Biochemist: The starting design is a nanobody against an amine oxidase from an unclassified Streptomyces, possibly just one domain of it.

The target sequence is: MADLKATVTWTDVREALPREGVPVAAAITGRYPAGSEDGDAAPGEEFWLVATMYFTPRHFDNGEVTRDCFVDSDGVIRFPCTPGSDGGVTHWAELPTLPGTRTHFLGGEEVGPALRNAWRTASDT

The nanobody sequence is: QVQLQESGGGLVQAGGSLRLSCAVSGISVGLISMYWYRQAPGKQRELVAIIYAGGITNYADSAKGRFTISRDNTKNTVYLQMDNLKPEDTAVYYCNAELDKVEYWGQGTQVTVSS

The predicted pose of the binder on its target:
Amino acid sequence: MADLKATVTWTDVREALPREGVPVAAAITGRYPAGSEDGDAAPGEEFWLVATMYFTPRHFDNGEVTRDCFVDSDGVIRFPCTPGSDGGVTHWAELPTLPGTRTHFLGGEEVGPALRNAWRTASDT
Amino acid sequence: QVQLQESGGGLVQAGGSLRLSCAVSGISVGLISMYWYRQAPGKQRELVAIIYAGGITNYADSAKGRFTISRDNTKNTVYLQMDNLKPEDTAVYYCNAELDKVEYWGQGTQVTVSS
């Protein structure tokens, strides 16, 4: 039995933003700090972290509305940014489905109905 | 082209419940984030609840645990279920949407909670 494969396409946030409130893979840019970390990367070299986030035009944050941001499940807020920035989201990708299966994404519109269906018994039909 | 029309407001006693509706035309409610705001007399308009296009919801602290935003894509309508109402919930309630940086507002529906 071979491994299951799926293609992921990364979209630059400057070209398009994801559908609001849909969990996506977010590429968060960062830079290695200056100093003693000399073996693995040059100071200031760019790297990316990947996290699951959703984009929103409005989010409650500390009693205020924060606009046009990505939010993760811990409530961490990040903003769309250009490559070369620090701490922002440069790219996003649709989360892959598991090929040949029914896949639902946590935090998406379909999660509630899917969980209810998965927990129904024969007596409930 | 996008039009929003609220309904379902009225007078209700404290501790009661009320369900507001926002009928939407010109766009499918499943494709856009929808918002409920309220404005009490003499106060600034404040955001109460959000339902994002993808279905995730978010609430102001004053609404958490008592209010529920939902939508029905077949009726193209957004709802605000308000439970355990308090006199301080008295306000005009507005539904709101933003499309291509343009905001759309309904005319509002009055909610009055008597003690």
């Amino acid at each position: 039995m071979a491994d299951l494969k799926a293609t992921v396409t990364w979209t630059d946030v400057r070209e398009a933003l994801p559908r609001e409130g849909v969990p996506v893979a977010a590429a968060i840019t960062g830079r290695y700090p200056a100093g003693s970390e000399d073996g693995d990367a040059a100071p200031g070299e760019e790297f990316w972290l990947v996290a699951t986030m959703y984009f929103t035009p409005r989010h409650f944050d500390n009693g205020e509305v924060t606009r046009d941001c990505f939010v993760d499940s811990d409530g961490v807020i990040r903003f769309p940014c250009t490559p070369g920035s620090d701490g922002g989201v440069t790219h996003w990708a649709e989360l892959p489905t598991l090929p040949g299966t029914r896949t639902h994404f946590l935090g998406g519109e379909e999660v509630g109905p899917a969980l209810r269906n998965a927990w129904r018994t024969a007596s409930d039909t | 082209q996008v039009q929003l029309q609220e309904s379902g407001g009225g007078l209700v006693q404290a501790g009661g419940s009320l369900r507001l509706s926002c009928a939407v035309s010109g766009i499918s409610v499943g494709l856009i984030s929808m918002y409920w705001y309220r404005q009490a007399p003499g106060k600034q308009r404040e955001l109460v609840a959000i339902i994002y296009a993808g279905g995730i919801t978010n609430y102001a602290d004053s609404a958490k645990g008592r209010f529920t935003i939902s939508r029905d894509n077949t009726k193209n309508t957004v709802y605000l279920q308000m439970d355990n109402l308090k006199p301080e919930d008295t306000a005009v309630y507005y539904c709101n949407a933003e499309l291509d940086k343009v905001e759309y507002w309904g005319q509002g529906t009055q909610v009055t909670v008597s003690s």

Numbering runs sequentially along each chain, without an antibody scheme. How does the binder sit?

Structural biologist: The structures and the effects on binding are all computed predictions, not measurements. Binder Y35, Y37, N96, E98 and E103 surround target R58, the two glutamates forming salt bridges. Binder L47, I50, N58 and A60 lie against target F60. Binder S33 and the CDR2 loop meet the target loop running from R19 to V22.

Biochemist: The first mutant combines G30->S, A53->E and N58->Q. Binder G30 and A53 make backbone hydrogen bonds to target R19, while N58 hydrogen-bonds to target H59 and rests on F60. Could these replacements weaken the interaction?

Structural biologist: Unlikely; they are predicted to strengthen it, and this becomes the working design. S30 has no steady contact, E53 forms a salt bridge with target R19 despite nearby E20, and Q58 adds a hydrogen bond to the target F60 backbone. Charge pairing and longer reach may both help, though neither is isolated.

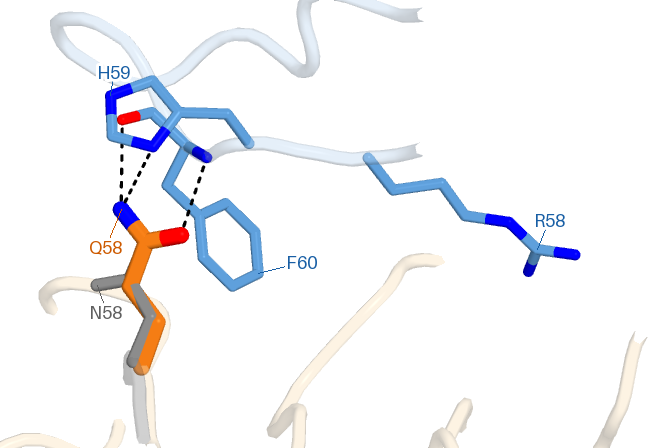
N58->Q beside target R58, H59 and F60, with the old side chain gray, the new one orange and target residues blue. The close-ups each come from a single predicted structure, whose polar contacts are dashed; the text goes by what most predictions agree on, which may be fewer bonds.

Biochemist: Take S33->A, I50->L and Y59->V. Binder S33 hydrogen-bonds to target E20, I50 lies against target F60, and Y59 grazes that ring. Would this make a weaker binder?

Structural biologist: Yes, a much weaker one in the prediction, with no reliable pose. Losing the serine hydroxyl or reshaping the contact with target F60 could matter, but I cannot separate the replacements.

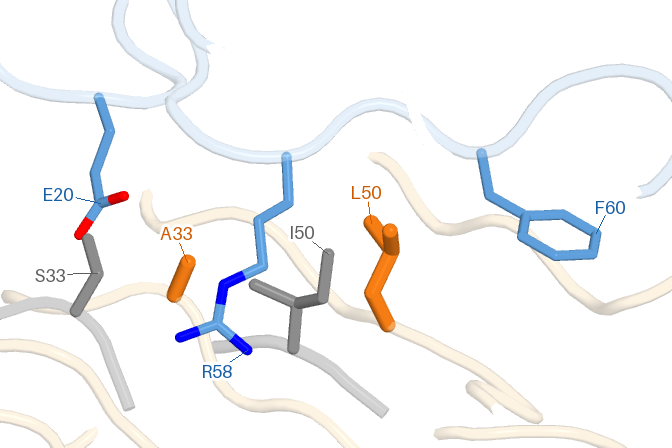
I50->L and S33->A with target E20, R58 and F60.

Biochemist: Binder Y35 rests against target R58. For Y35->L, which way does binding move?

Structural biologist: Downward: predicted binding deteriorates, and the binder's placement becomes uncertain. An aromatic ring offers arginine a broad, flat surface that leucine probably cannot reproduce.

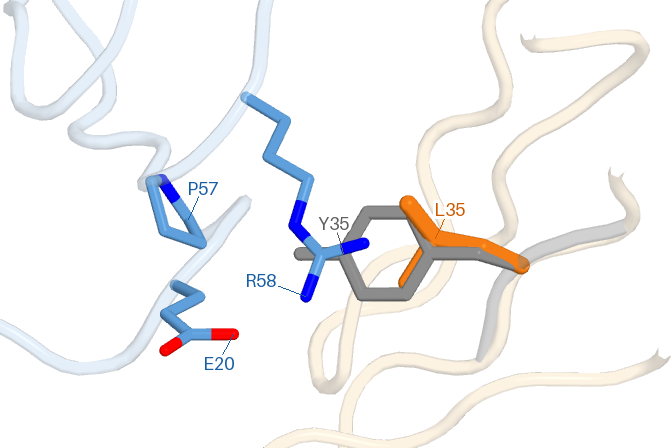
Y35->L overlaid on the earlier pose, with target E20, P57 and R58.

Biochemist: Binder Y52 contacts target G21, Y54 and T56, hydrogen-bonding to T56 and the R58 backbone. Binder G54 pairs backbones with target E20. True or false: with Y52->M and G54->Q, it binds less well than the working design.

Structural biologist: False; it should bind about as well, so the working design stays. M52 keeps contact with target Y54 and T56, Q54 meets target G21 and V22, and binder Q58 gains a hydrogen bond to target Y54. These gains may offset the lost hydrogen bonds and the contact binder I56 loses with target G107.

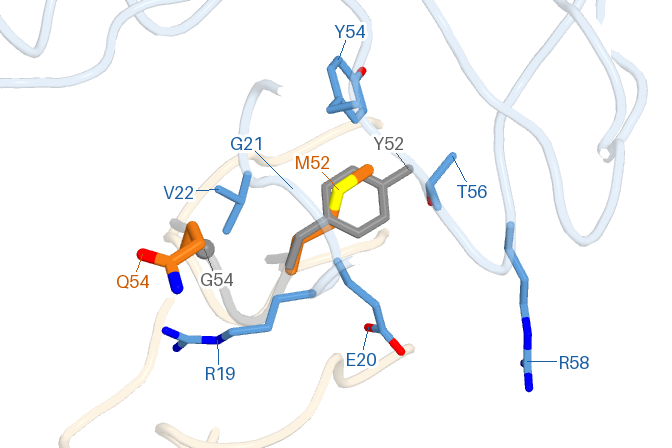
Y52->M and G54->Q with target E20, G21, V22, Y54, T56 and R58.

Biochemist: What is your verdict on S33->W, replacing the serine that hydrogen-bonds to target E20?

Structural biologist: Very unfavourable; modelled binding falls sharply, and no dependable pose emerges. Tryptophan removes the hydroxyl and is probably too bulky for the space beside that loop.

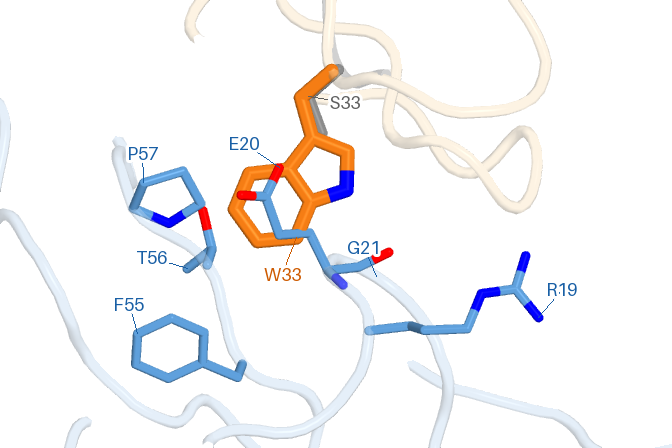
S33->W overlaid on the earlier pose, with target E20, T56 and P57.

Biochemist: Consider Y35->G, I50->Y and Y52->Q. The old residues touch target R58, target F60 and the target patch around T56, respectively. What is the impact on binding strength?

Structural biologist: Predicted strength decreases greatly, without a trustworthy pose. Removing two rings and inserting another may disrupt much of the binding face, but no single replacement can be blamed.

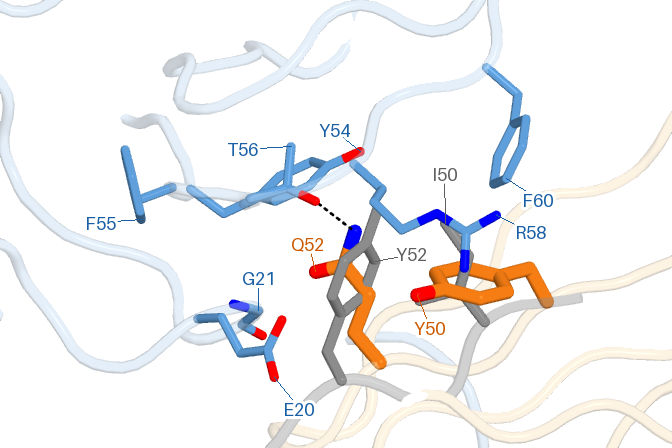
Y52->Q and I50->Y with target G21, Y54, T56, R58 and F60.

Biochemist: Next are Y35->H, G54->S and T57->V. Binder Y35 lies on target R58, G54 bonds to the target E20 backbone, and T57 only brushes target E110. Could these weaken the interaction?

Structural biologist: Yes, they are expected to weaken it. The pose is too uncertain to assign new contacts. Losing Y35 is a plausible cause, given the leucine result, although the other replacements may contribute.

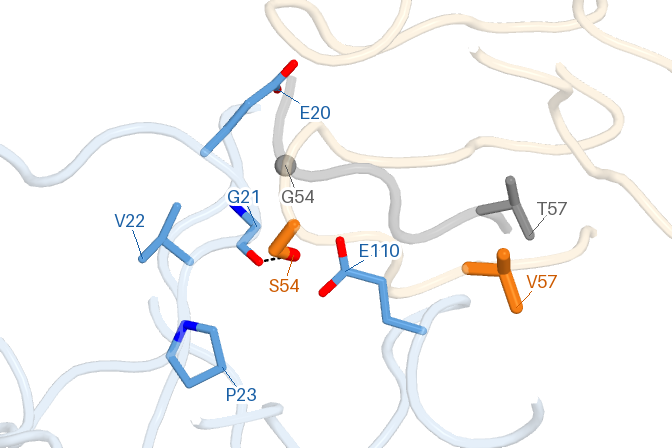
G54->S and T57->V with target E20, G21, V22, P23 and E110.

Biochemist: G54->V alone puts a side chain on the residue that pairs backbones with target E20. I wonder whether that makes a weaker binder.

Structural biologist: Not weaker; stronger, according to the prediction, and V54 joins the working design. It trades that hydrogen bond for contact with target V22, and this nonpolar pairing may explain the gain. Its neighbours adjust: binder Y52 gains contact with target E20 but loses target Y54 and the R58 backbone bond, while binder E53 stops packing against target R19.

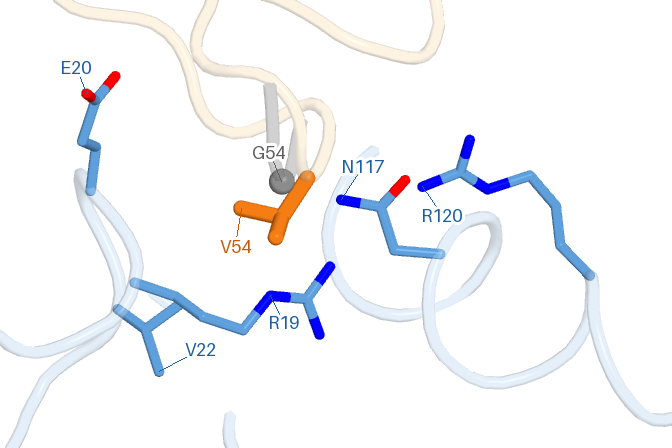
G54->V with target R19, E20 and V22, the earlier binder overlaid on the mutant's pose.

Biochemist: With binder V54 now against target V22, in which direction does V54->Y take binding?

Structural biologist: Steeply downward in the model, which cannot place the binder with confidence. A large, rigid ring may not fit where the compact valine does.

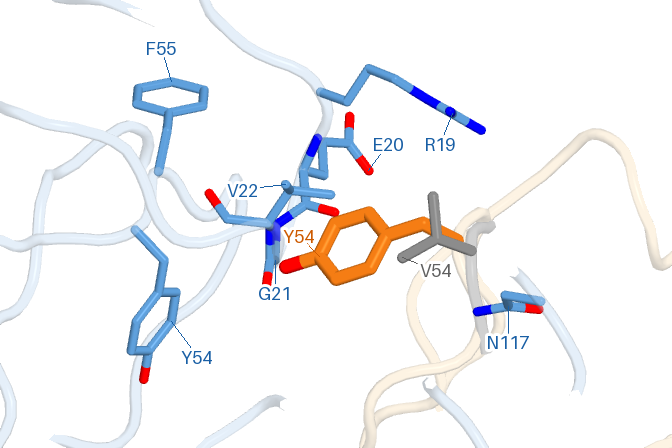
V54->Y overlaid on the earlier pose, with target R19, E20, G21 and V22.

Biochemist: Binder Y59 makes only glancing contact with target F60. True or false: Y59->W binds less well than the working design.

Structural biologist: True; it is predicted to bind far less well. W59 still only grazes target F60, and binder Q58 even gains packing there, so the contacts do not explain the loss.

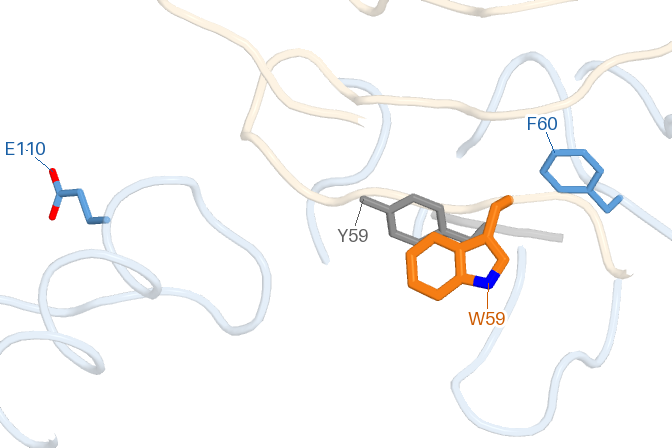
Y59->W with target F60 and E110.

Biochemist: What verdict would you give Y35->E with V54->N, replacing the residues that lie against target R58 and V22?

Structural biologist: Strongly unfavourable; computed binding drops a long way, and the pose is unresolved. Glutamate could in principle pair with arginine, but both replacements exchange packing surface for polar groups, which may be the greater cost.

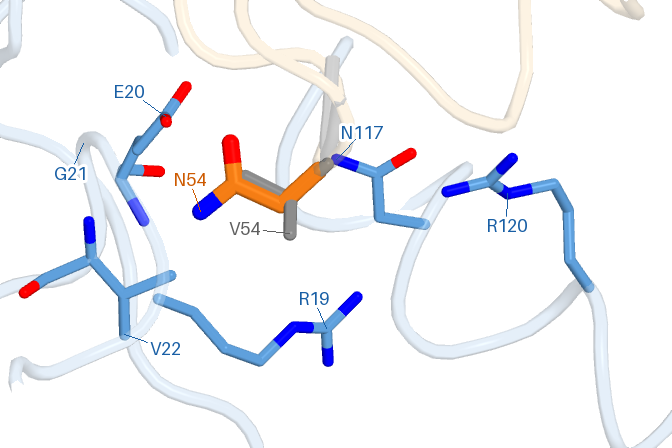
V54->N overlaid on the earlier pose, with target R19, E20, G21 and V22.

Biochemist: Binder E98 and E103 each form salt bridges with target R58 and R67, while Y59 skims target F60. How do Y59->L, E98->R and E103->A affect binding strength?

Structural biologist: It is predicted to decrease severely, with no convincing pose. The likeliest reason is electrostatic: two negative charges disappear and a positive one arrives beside the target's arginines. The individual effects are not separated, though.

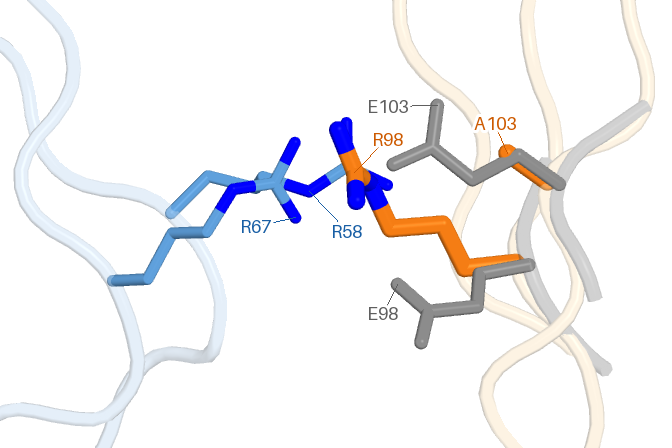
E98->R and E103->A overlaid on the earlier pose, with target R58 and R67.

Biochemist: Y59->N with E103->M also alters the light contact with target F60 and one partner of target R58 and R67. Could that weaken the interaction?

Structural biologist: Yes, the prediction is that it does. N59 remains at the edge of target F60, and M103 lies against target R58 without salt bridges. Packing may be a poor substitute for charge here, although position 59 could share the blame.

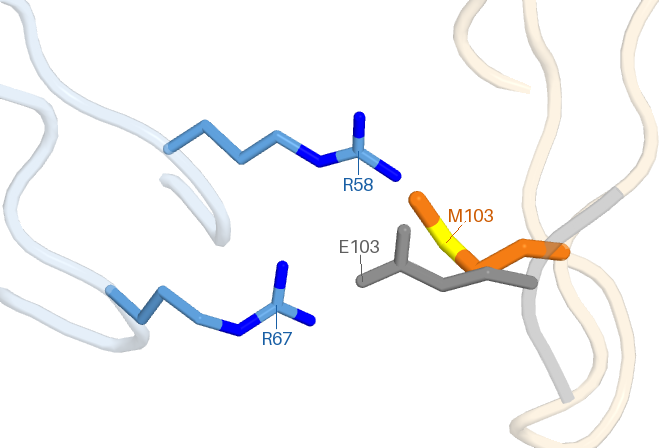
E103->M with target R58 and R67.

Biochemist: Binder I56 is only lightly in touch with target G21, V22 and P23. Can you tell me whether I56->V makes a weaker binder?

Structural biologist: Yes, a weaker one as modelled. The shorter valine settles against target G107, so the contacts offer no clear explanation for the decline.

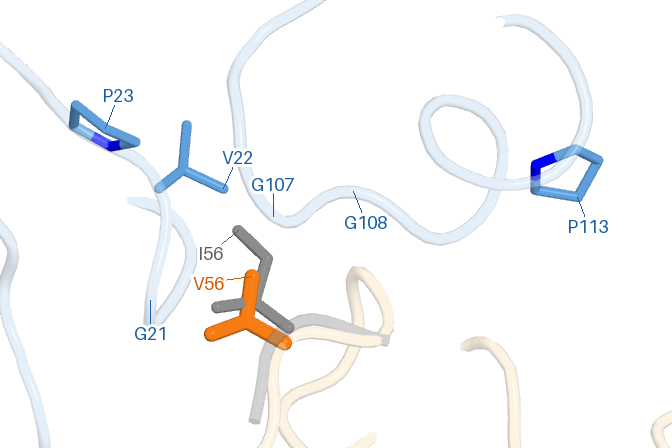
I56->V with target G21, V22, P23 and G107.

Biochemist: S33->R replaces the hydrogen-bond partner of target E20 with a positive side chain. Which way does binding go?

Structural biologist: Downward: predicted binding deteriorates greatly, and no pose is credible. Despite its complementary charge, arginine fares like tryptophan, which suggests that this position needs a small residue.

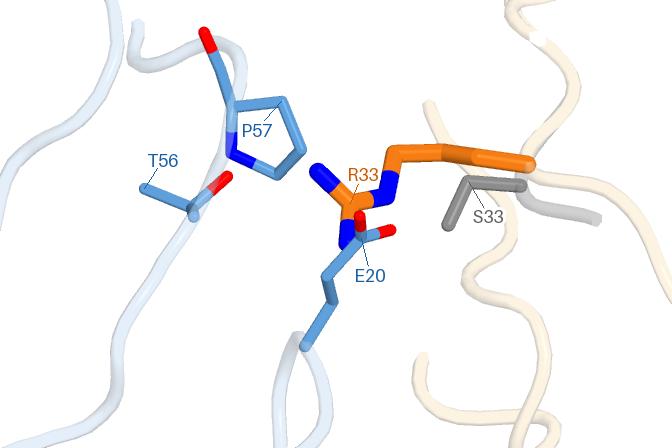
S33->R overlaid on the earlier pose, with target E20, T56 and P57.

Biochemist: Binder Y52 now touches target E20, G21 and T56, hydrogen-bonding to T56, and V54 touches target V22. True or false: Y52->L with V54->G binds less well than the working design.

Structural biologist: False; it is predicted to bind far better and becomes the working design. L52 fits against target G21, Y54 and T56, and the restored G54 makes backbone hydrogen bonds with target E20 and E109. Binder E53 gains packing with target R19 and E20, and I56 with target G21, though E103 loses its bridge to target R67. Two smaller residues may let CDR2 sit closer, but the credit belongs to the pair.

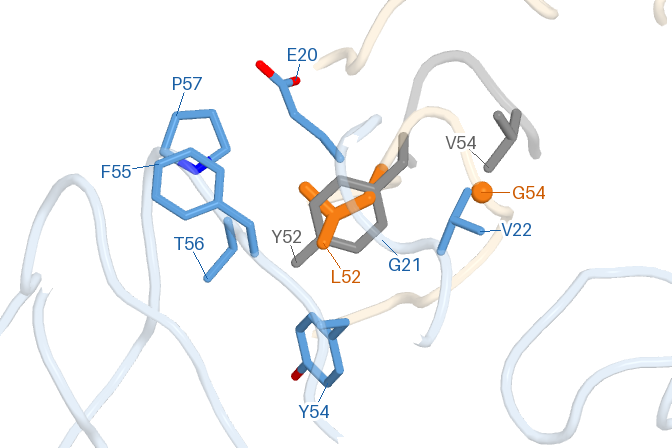
Y52->L and V54->G with target E20, G21, V22, Y54 and T56.

Biochemist: Binder I50 lies against target R58 and F60, while G55 and Y59 just reach target E109 and F60, respectively. What is the verdict on I50->R, G55->Y and Y59->D?

Structural biologist: Very unfavourable; expected binding falls heavily, and the placement is unreliable. Arginine could be repelled by target R58, and replacing glycine might strain the binder's loop, but both are conjectures.

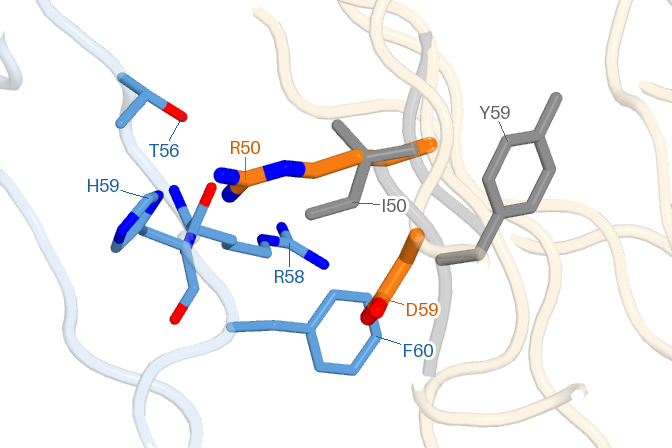
I50->R and Y59->D overlaid on the earlier pose, with target T56, R58, H59 and F60.

Biochemist: Binder G54 bonds to the backbones of target E20 and E109, and Y59 brushes target F60. What impact do G54->K and Y59->L have?

Structural biologist: Computed binding strength decreases. K54 keeps both bonds and adds contact with target G21 and V22, while L59 stays marginal. The lysine's charge sits near target R19, so repulsion may contribute, as may the loss of binder Y59.

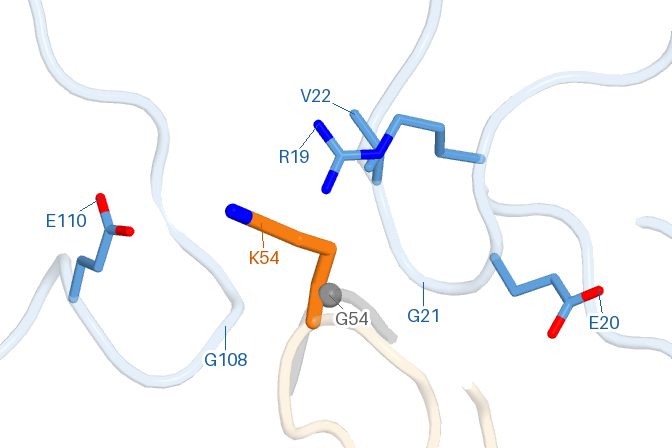
G54->K with target R19, E20, G21 and V22.

Biochemist: G54->E puts a negative charge on that same backbone partner of target E20 and E109. Could it weaken the interaction?

Structural biologist: Yes, it is predicted to. E54 forms a salt bridge with target R19 and contacts G21 and V22, and binder E103 regains its bridge to target R67, but the backbone bond to target E109 goes. Since mutants with either charge lose ground, glycine's small size or flexibility may matter more than charge when the binder carries L52.

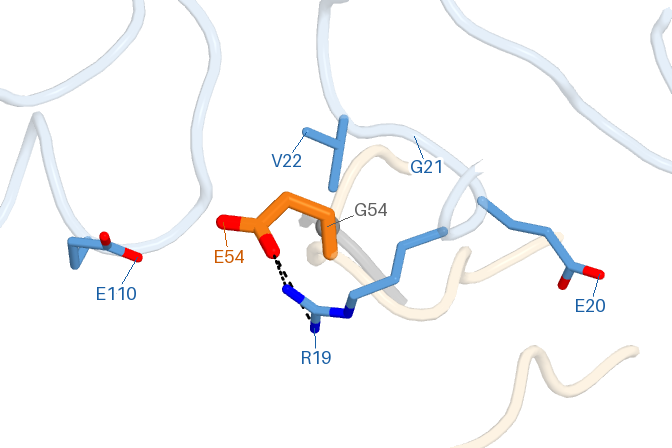
G54->E with target R19, E20, G21 and V22.

Biochemist: Which design comes out best overall?

Structural biologist: The one carrying G30->S, Y52->L, A53->E and N58->Q, with position 54 back at glycine. Its interface is confidently modelled, and its predicted binding is far better than that of the starting design.

Its sequence is: QVQLQESGGGLVQAGGSLRLSCAVSGISVSLISMYWYRQAPGKQRELVAIILEGGITQYADSAKGRFTISRDNTKNTVYLQMDNLKPEDTAVYYCNAELDKVEYWGQGTQVTVSS

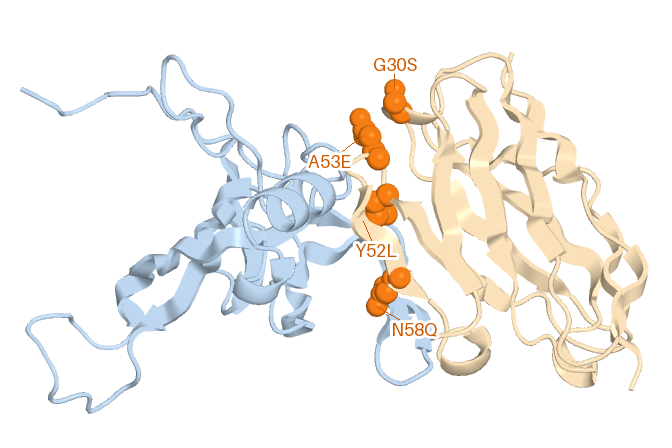
The whole final complex, with the target pale blue, the binder pale orange and side chains that differ from the start as orange spheres.

Biochemist: So what does this target want from a binder?

Structural biologist: Around target R58, the predictions favour an aromatic ring and negative charge: binder Y35, E98 and E103, supported by hydrogen bonds from Y37 and N96. At target F60, they favour the nonpolar surface of binder L47, I50 and A60, with Q58 hydrogen-bonding to target H59 and the F60 backbone.

Along the target loop from R19 to V22, they favour a close fit: small, polar S33, nonpolar L52 and I56, and acidic E53 facing target R19. Binder position 54 appears to depend on its neighbours. Valine beats glycine alongside Y52, but the best combination is L52 with G54.

The predictions argue against bulk at binder position 33, replacing Y35, shortening I56, removing the acids around target R58, and putting tyrosine or a charge at 54. They also favour keeping binder Y59: it has little contact with the target, yet every mutant that replaces it is predicted to bind worse.